The starting design is an antibody Fv modelled against a GIY-YIG domain-containing protein, with both antibody chains reaching the target. Residues are numbered sequentially along each chain, not by an antibody scheme.

Target: MKWQVYIILCSDNTLYTGITTDIEKRFHQHETEKGAKYFRGRQPLKVVYLEKDHTRSSAARRESRIKAMNRTDKGLLVSQVNRA

Starting design: VH: EVQLVQSGAEVKKPGSSVKVSCKASGGTFRRYSISWVRQAPGQGLEWMGAISARFDDTNYAQKFQGRVTITADESTSTAYMELSSLRSEDTAVYYCARGPSIFSYFDYWGQGTLVTVSS VL: NFMLTQPHSVSESPGKTVTISCTRSSGSIGSGYVQWYQQRPGSAPTTVIYENSKRASGVPDRFSGSIDSSSNSASLTISGLKTEDEADYYCQSTDGITRDWIFGGGTKLTVL

A model of the two together, with the target as the first chain:
């Protein structure tokens, strides 16, 4: 119940999907190049999507589903959070 | 209300060091990064580096690597910037500013601290 | 590092609209968020626009920000100019390769 699924907007306009127990710590790791190798040469700009209160296994399944989405479907998912 | 209050103006000799403080109030100190930005007389803004107090992690602009040290004390909600081996071209107003992460934007700025380096 | 180029000065009459440009020399303007800072004489900077187009708290809606990929630039637009808008304005972005903050050279806005 403490796992989070997230999407980060990157400097090359790509969307990075991951899971973590602490999004603030994970974002810091990514922006200081102590996180995923994907961010070597790319800057994480902002967390644009966040799902809280997952188990480890449900977060992993959700991450896989989001990674399988095309860019249009990911964009729709992100825009639902930002409409407020 | 959030405030960043800096230490007072300093006059220094070449070759010495200066340590400027930045006390945050009215907010959660550990949730934000504190950056240091300087402005020489009549000139623009120049980022020096930042600290994330929550993660005890610093990042320095390449120009200042080796001369600047940025620290924070969560118990007093105070960040510090120390610049060593001062030269006359280090004469500037030094600002602290806070943001949600090291490479984000600033939402509040300190009032500035004039450091004058003269012989 | 890339450079952000701003006009040295702009001027306009009260009530009119001014646009301050900020052109990025290499790489895409969209590869980093653009911020705008206002600095009145003798004062610390304050943030007016962040993340390209969002207004900071307390900033009136006559201030707006945008980016344009075709000209590789950002713009700060101030409508309904007031004498209190007379200030220096700086754009800023980050270099994702060098992990550094890049400021424009600043624009002095005069309201005549």
């Amino acid at each position: 119940m403490k796992w989070q699924v997230y999407i980060i907007l990157c400097s090359d306009n790509t969307l990075y999907t991951g899971i973590t127990t602490d999004i603030e710590k994970r974002f810091h790791q990514h922006e200081t190049e102590k996180g995923a190798k994907y961010f070597r040469g790319r800057q994480p700009l902002k967390v644009v999507y966040l799902e809280k209160d997952h188990t480890r296994s449900s977060a992993a399944r959700r991450e896989s589903r989001i990674k399988a989405m095309n860019r249009t479907d990911k964009g729709l998912l992100v825009s639902q959070v930002n409409r407020a | 209300e959030v405030q960043l209050v800096q230490s007072g103006a300093e006059v220094k000799k070449p070759g010495s060091s200066v340590k400027v403080s930045c006390k945050a109030s009215g907010g959660t100190f550990r949730r934000y990064s504190i950056s240091w930005v300087r402005q020489a007389p009549g000139q623009g803004l120049e980022w020096m580096g930042a600290i994330s107090a929550r993660f005890d992690d610093t990042n320095y602009a390449q120009k200042f690597q080796g001369r600047v040290t940025i620290t924070a004390d969560e118990s007093t909600s105070t960040a510090y910037m120390e610049l060593s081996s001062l030269r006359s071209e280090d004469t500037a107003v030094y600002y602290c500013a806070r943001g949600p992460s090291i490479f984000s934007y600033f939402d509040y700025w300190g009032q500035g601290t004039l450091v004058t380096v003269s012989s | 590092n890339f450079m952000l180029t701003q006009p040295h000065s702009v001027s306009e009459s009260p009530g009119k609209t001014v646009t301050i440009s900020c052109t990025r020399s290499s790489g895409s303007i969209g590869s980093g968020y653009v911020q705008w800072y206002q600095q009145r004489p003798g004062s610390a900077p304050t943030t007016v626009i962040y993340e390209n187009s969002k207004r900071a708290s307390g900033v009136p809606d006559r201030f707006s920000g945008s980016i344009d990929s075709s000209s590789n630039s950002a713009s700060l637009t101030i409508s309904g100019l007031k004498t209190e808008d007379e200030a220096d304005y700086y754009c800023q972005s980050t270099d994702g390769i060098t992990r550094d903050w890049i400021f424009g050279g600043g624009t002095k806005l005069t309201v005549l």

The heavy chain sits mainly on a helical stretch of the target. Heavy-chain R31 and R54 form salt bridges with target E24, and R54 also pairs with target D22. Heavy-chain F55 and D57 meet target H28, while CDR-H3 hydrogen-bonds to target E31. Light-chain Y33 lies against the target's strand residues L45 and K46, light-chain E51 pairs with that lysine, and CDR-L3 reaches target Q43 in a loop. Every structure and binding outcome here comes from computation, not experiment.

Each step is compared with the current lead, initially the starting design. The first is light-chain T94Q, which replaces a threonine hydrogen-bonded to target Q43. It is predicted to destabilize the complex severely. The variant has no reliable pose to inspect, but glutamine may be too long to fit where the short threonine does.

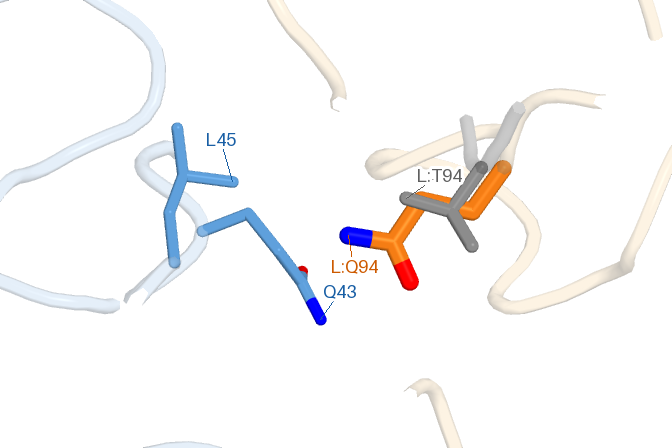
Light-chain T94Q is shown near target Q43 and L45, with the old side chain gray, the new one orange and target residues blue. These views use one predicted model apiece and draw its polar contacts as dashes; some don't hold up in repeat predictions, and the text doesn't count them.

Heavy-chain S52M/F55L/I102V alters a serine that grazes target H28, a phenylalanine resting on target E24, K25 and H28, and an isoleucine whose backbone hydrogen-bonds to target E31. Strong destabilization is predicted. The variant cannot be placed with confidence, and the effects of its substitutions cannot be separated.

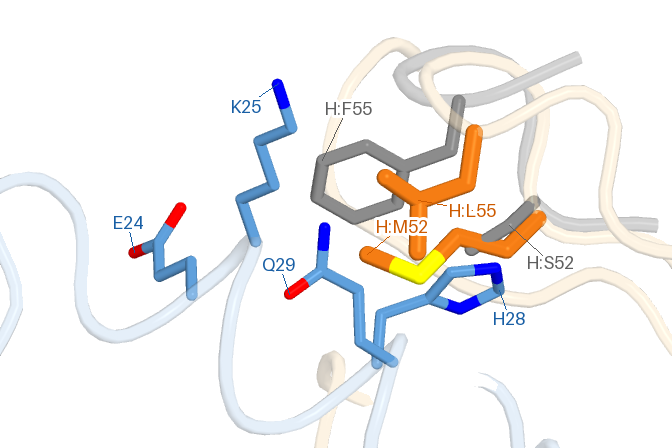
Heavy-chain F55L and S52M are overlaid on the earlier pose beside target E24, K25, H28 and Q29.

Light-chain Y33F removes the hydroxyl from the CDR-L1 ring lying on target L45 and K46. This is predicted to stabilize the complex, and the variant becomes the current lead. Phenylalanine keeps those contacts, and light-chain R99 gains packing against target Q43. A leucine and the hydrocarbon stem of a lysine plausibly suit a wholly nonpolar ring.

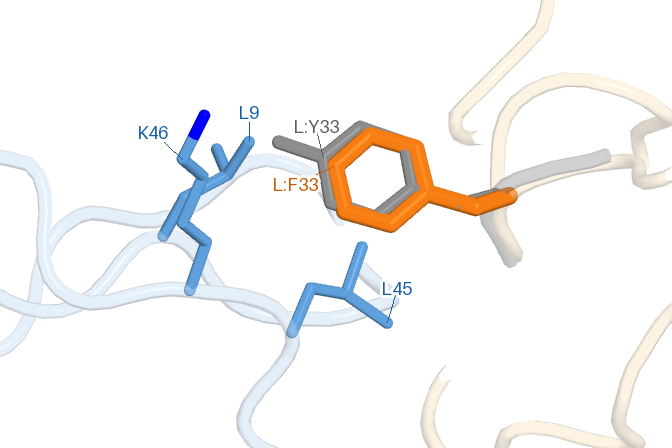
Light-chain Y33F is shown with target L9, L45 and K46.

The next step combines heavy-chain D57E with light-chain G30P/R99T. The aspartate hydrogen-bonds to target H28 and pairs with target K34, while the glycine just brushes target S11. The arginine hydrogen-bonds to the target backbone at E31, F39 and R42, pairs with target E33 and leans on target Q43. Together the changes are predicted to destabilize the complex greatly, leaving no dependable pose. Threonine lacks arginine's reach and charge, though either of the other substitutions could also be responsible.

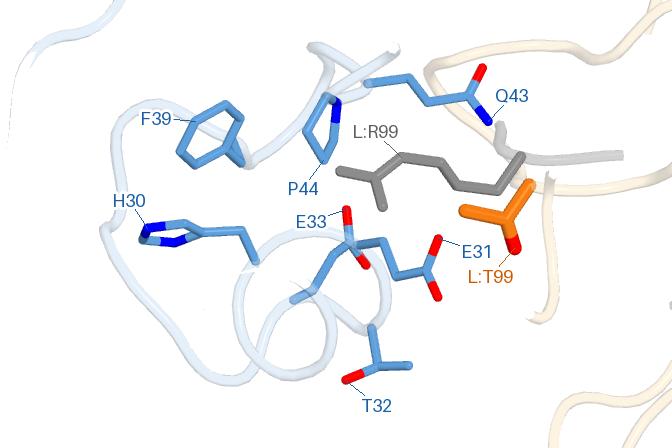
Light-chain R99T is overlaid on the earlier pose among target residues including E31, E33, F39 and Q43.

In heavy-chain S33R/S52Y/I102L, S33 has no consistent target contact, S52 skims target H28, and I102 bonds to target E31 through its backbone. The combination is predicted to stabilize the complex and is carried forward.

The pose shifts. Heavy-chain R33 forms a salt bridge with target E31, Y52 hydrogen-bonds to target E24 while lying against it and H28, and L102 meets target F27. Heavy-chain S101 moves its hydrogen bond from target E31 to E24, D57 loses its salt bridge to target K34, and F103 stops packing against target E31. Added charge pairing and aromatic coverage of the helix probably outweigh the losses, but no single substitution can take the credit.

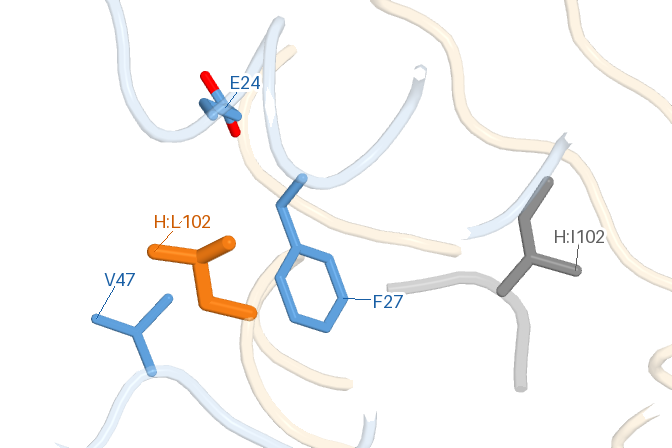
Heavy-chain I102L is shown near target E24, F27 and V47, with the old binder overlaid on the new pose.

Heavy-chain R31Y/F55W comes with light-chain R99T. In the current lead, heavy-chain F55 rests on target K25 and H28, whereas heavy-chain R31 only grazes target E24 and light-chain R99 only grazes target E31 and T32. The prediction is a far less stable complex. No trustworthy pose emerges. Tryptophan might crowd the helix, or the loss of positive charge near acidic target residues might matter.

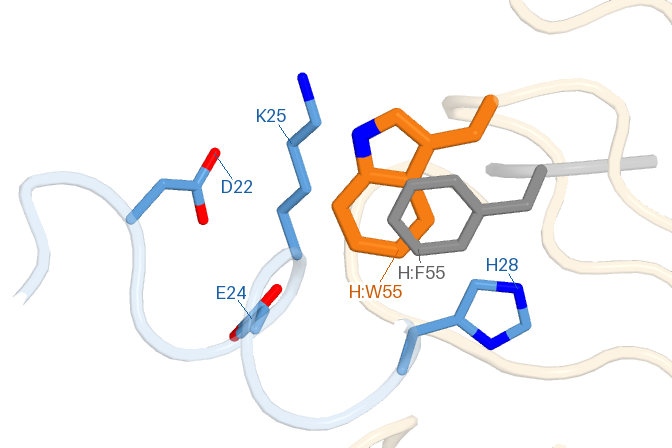
Heavy-chain F55W is shown with target D22, E24, K25 and H28.

Light-chain G96M adds a side chain to a CDR-L3 glycine that scarcely reaches target Q43. It is predicted to destabilize the complex. Methionine settles against target Q43 and L45, and light-chain R99 gains a salt bridge with target E31, but heavy-chain Y52 and S101 lose their hold on target E24. The light chain's gains seem to come at the heavy chain's expense.

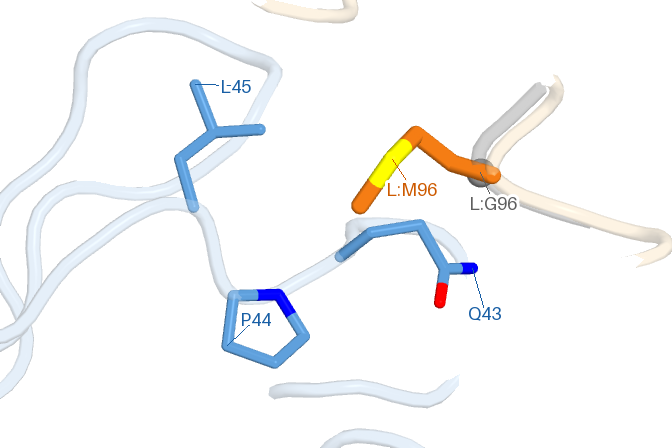
Light-chain G96M is shown beside target Q43, P44 and L45.

Heavy-chain L102S puts a small polar residue in place of the leucine touching target F27. Predicted stability is essentially unchanged, so the current lead keeps leucine. Serine only brushes target F27 and L45. Heavy-chain S101 loses its hydrogen bond to target E24, while F55 gains packing there. The leucine's contact appears to be dispensable.

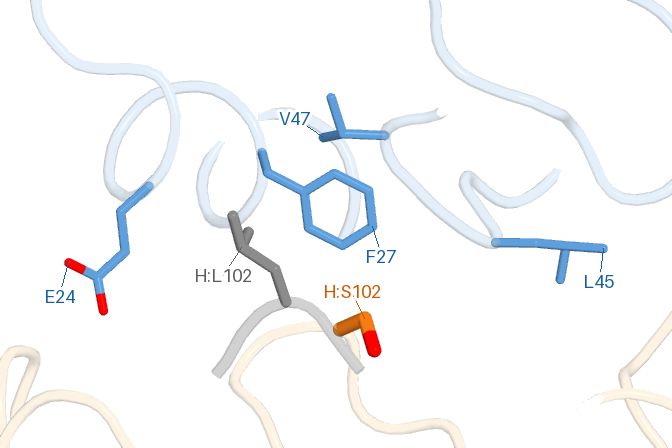
Heavy-chain L102S is shown with target E24, F27, L45 and V47.

Heavy-chain D57N neutralizes the aspartate that lies against and hydrogen-bonds to target H28. The complex is predicted to be sharply destabilized. Asparagine keeps only a faint contact with the histidine, and heavy-chain S101 loses its bond to target E24, although heavy-chain F55 and light-chain R99 gain contacts. Since the two side chains are nearly the same size, the charged carboxylate is probably what matters.

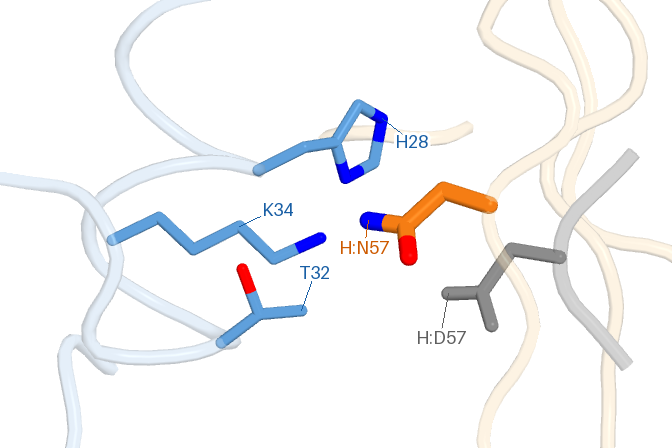
Heavy-chain D57N is shown near target H28, T32 and K34.

Light-chain D100T replaces a CDR-L3 aspartate that makes no lasting contact with the target. This substitution is predicted to stabilize the complex and joins the current lead. Threonine makes no lasting contact either. Instead, heavy-chain R31 gains packing on target E24 and F103 on target Q43 and P44, while heavy-chain S101 loses its bond to target E24 and L102 leaves target F27. The effect looks indirect, perhaps through loop arrangement or the removal of a negative charge.

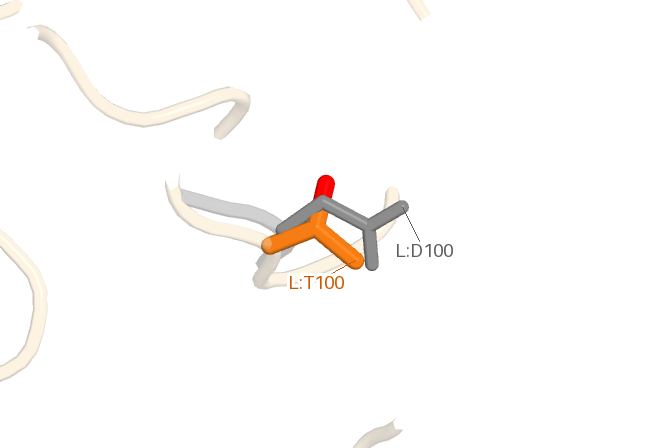
Light-chain D100T is shown with no target residue close enough to draw.

Heavy-chain F55S removes the ring that covers target K25 and H28. A large loss of stability is predicted. Serine does not engage the target, and light-chain F33 loses a contact with target L9. Heavy-chain S101 and F103 pick up packing on target F27 and E31 respectively, which apparently cannot replace a broad nonpolar surface on the helix.

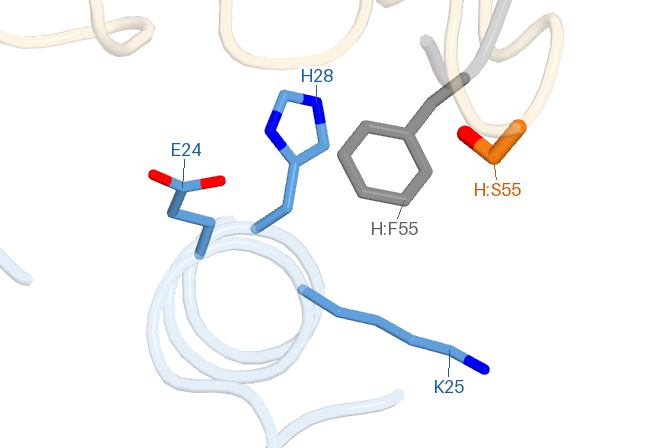
Heavy-chain F55S is shown with target E24, K25 and H28.

Light-chain F33W enlarges the ring seated on target L9, L45 and K46. It is predicted to destabilize the complex strongly. Tryptophan touches the same residues, but light-chain E51 no longer packs against target K46. The bigger ring may crowd its neighbor, although the contacts do not fully explain so large an effect.

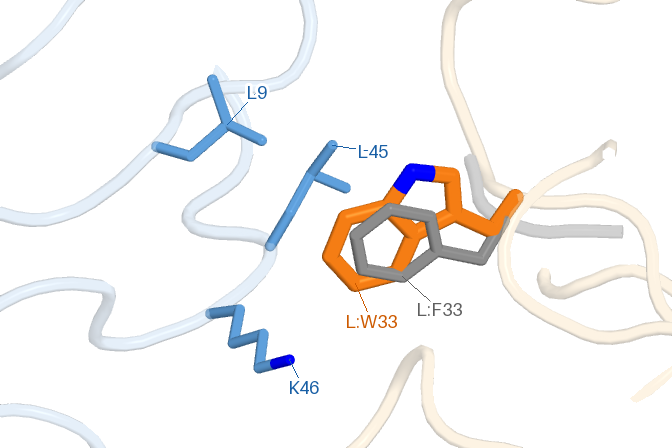
Light-chain F33W is shown against target L9, L45 and K46.

With heavy-chain D57H, the aspartate bonded to target H28 becomes a histidine itself. The modelled complex is far less stable. The new ring touches target H28 and T32 without the hydrogen bond, and the pose shifts. Heavy-chain R31 loses its salt bridge to target E24, and F103 leaves target Q43 and P44. As with asparagine, the missing carboxylate is the likely cause.

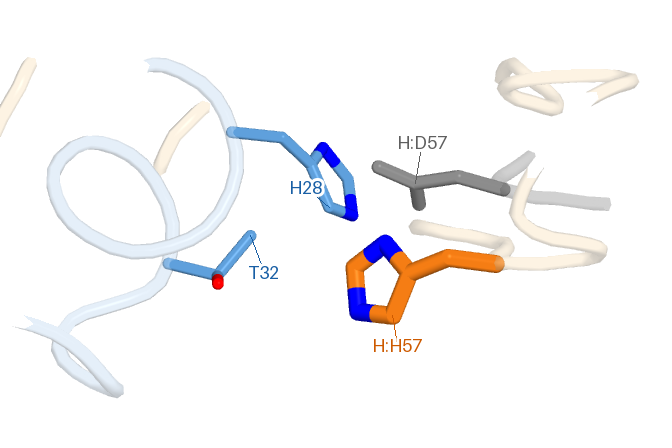
Heavy-chain D57H is shown beside target H28 and T32.

Light-chain I97Q swaps an isoleucine that grazes target Q43 for a polar residue. Predicted stability stays about level, and the substitution is not kept. Glutamine has the same slight contact, which suggests a tolerant position at the rim of the interface.

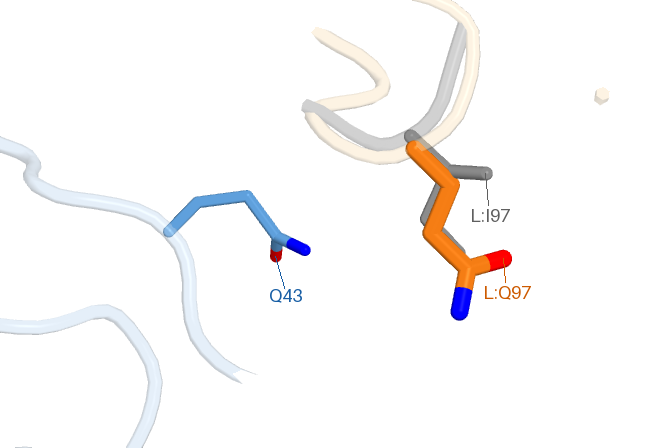
Light-chain I97Q is shown near target Q43.

Heavy-chain F103P is combined with light-chain S31A/R99T. The phenylalanine lies across target Q43, P44 and L45, the serine skims target S11 and L45, and the arginine rests on target T32. This step is predicted to destabilize the complex severely. Proline loses touch with the target, alanine sits much as serine did, and threonine only brushes target E31. Heavy-chain S101 and L102 gain contacts on the helix, while R31 loses packing on target E24. Losing the ring is a plausible cause, but light-chain R99T is also present, and every variant carrying it fares much worse.

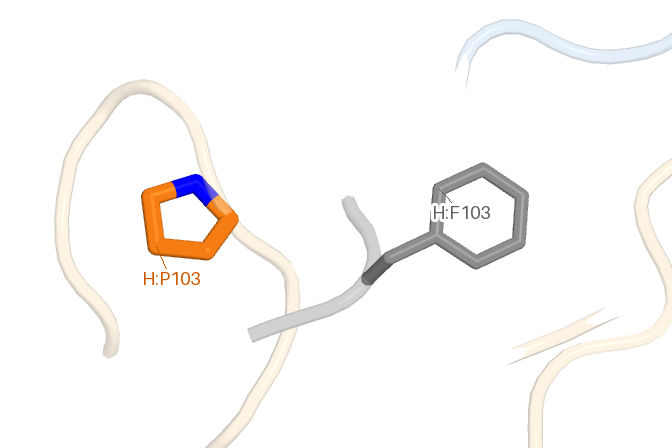
Heavy-chain F103P is shown with the old binder overlaid on the new pose and no target residue close enough to draw.

Heavy-chain F55E places an acid where the ring meets target K25 and H28. Strong destabilization is predicted, and the variant has no credible pose. Glutamate could in principle pair with the lysine, but like serine it lacks the ring's nonpolar face, and nearby target E24 may repel it.

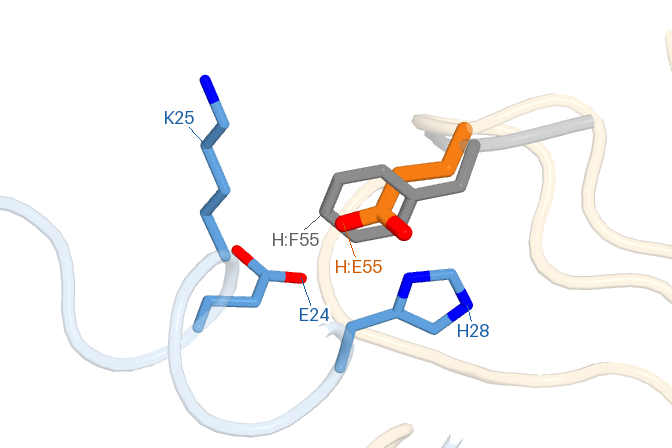
Heavy-chain F55E is overlaid on the earlier pose beside target E24, K25 and H28.

The best design in the series carries heavy-chain S33R/S52Y/I102L and light-chain Y33F/D100T. It is predicted to form a far more stable complex than the starting design, and its interface is modelled with confidence.

Final design: VH: EVQLVQSGAEVKKPGSSVKVSCKASGGTFRRYRISWVRQAPGQGLEWMGAIYARFDDTNYAQKFQGRVTITADESTSTAYMELSSLRSEDTAVYYCARGPSLFSYFDYWGQGTLVTVSS VL: NFMLTQPHSVSESPGKTVTISCTRSSGSIGSGFVQWYQQRPGSAPTTVIYENSKRASGVPDRFSGSIDSSSNSASLTISGLKTEDEADYYCQSTDGITRTWIFGGGTKLTVL

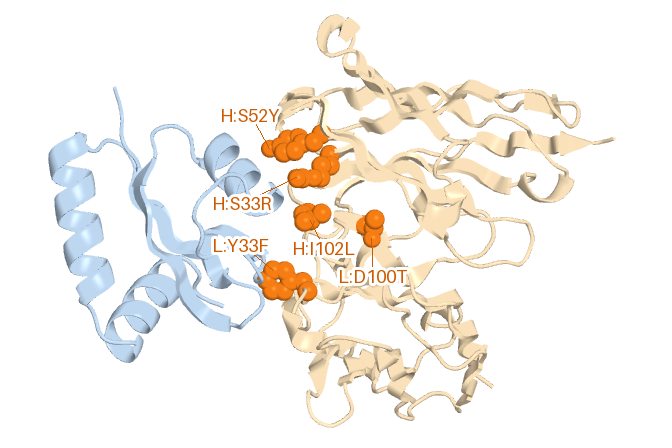
The whole final complex is shown with the target pale blue, the binder pale orange and the side chains that differ from the start as orange spheres.

Along the target's helix, the predictions favor positive charge facing the acidic residues: heavy-chain R31 and R54 at target E24, R54 also at the nearby target D22, and R33 at target E31. Around target H28 they favor heavy-chain Y52, F55 and D57. Single substitutions give the clearest support for the phenylalanine ring at 55 and the carboxylate at 57, whereas heavy-chain R33 and Y52 are supported only as part of a group.

On the target's strands and adjoining loop, the predictions favor nonpolar rings. Light-chain F33 covers target L9, L45 and K46, with light-chain E51 pairing with the lysine, and heavy-chain F103 covers target Q43, P44 and L45. In the light chain, threonine is preferred to glutamine at 94 and to aspartate at 100. Heavy-chain 102 and light-chain 97 each tolerate the polar residue tried.

The predictions argue against serine or glutamate at heavy-chain 55, asparagine or histidine at heavy-chain 57, tryptophan at light-chain 33 and methionine at light-chain 96. Heavy-chain F103P and light-chain R99T also warrant caution, though neither is tested alone.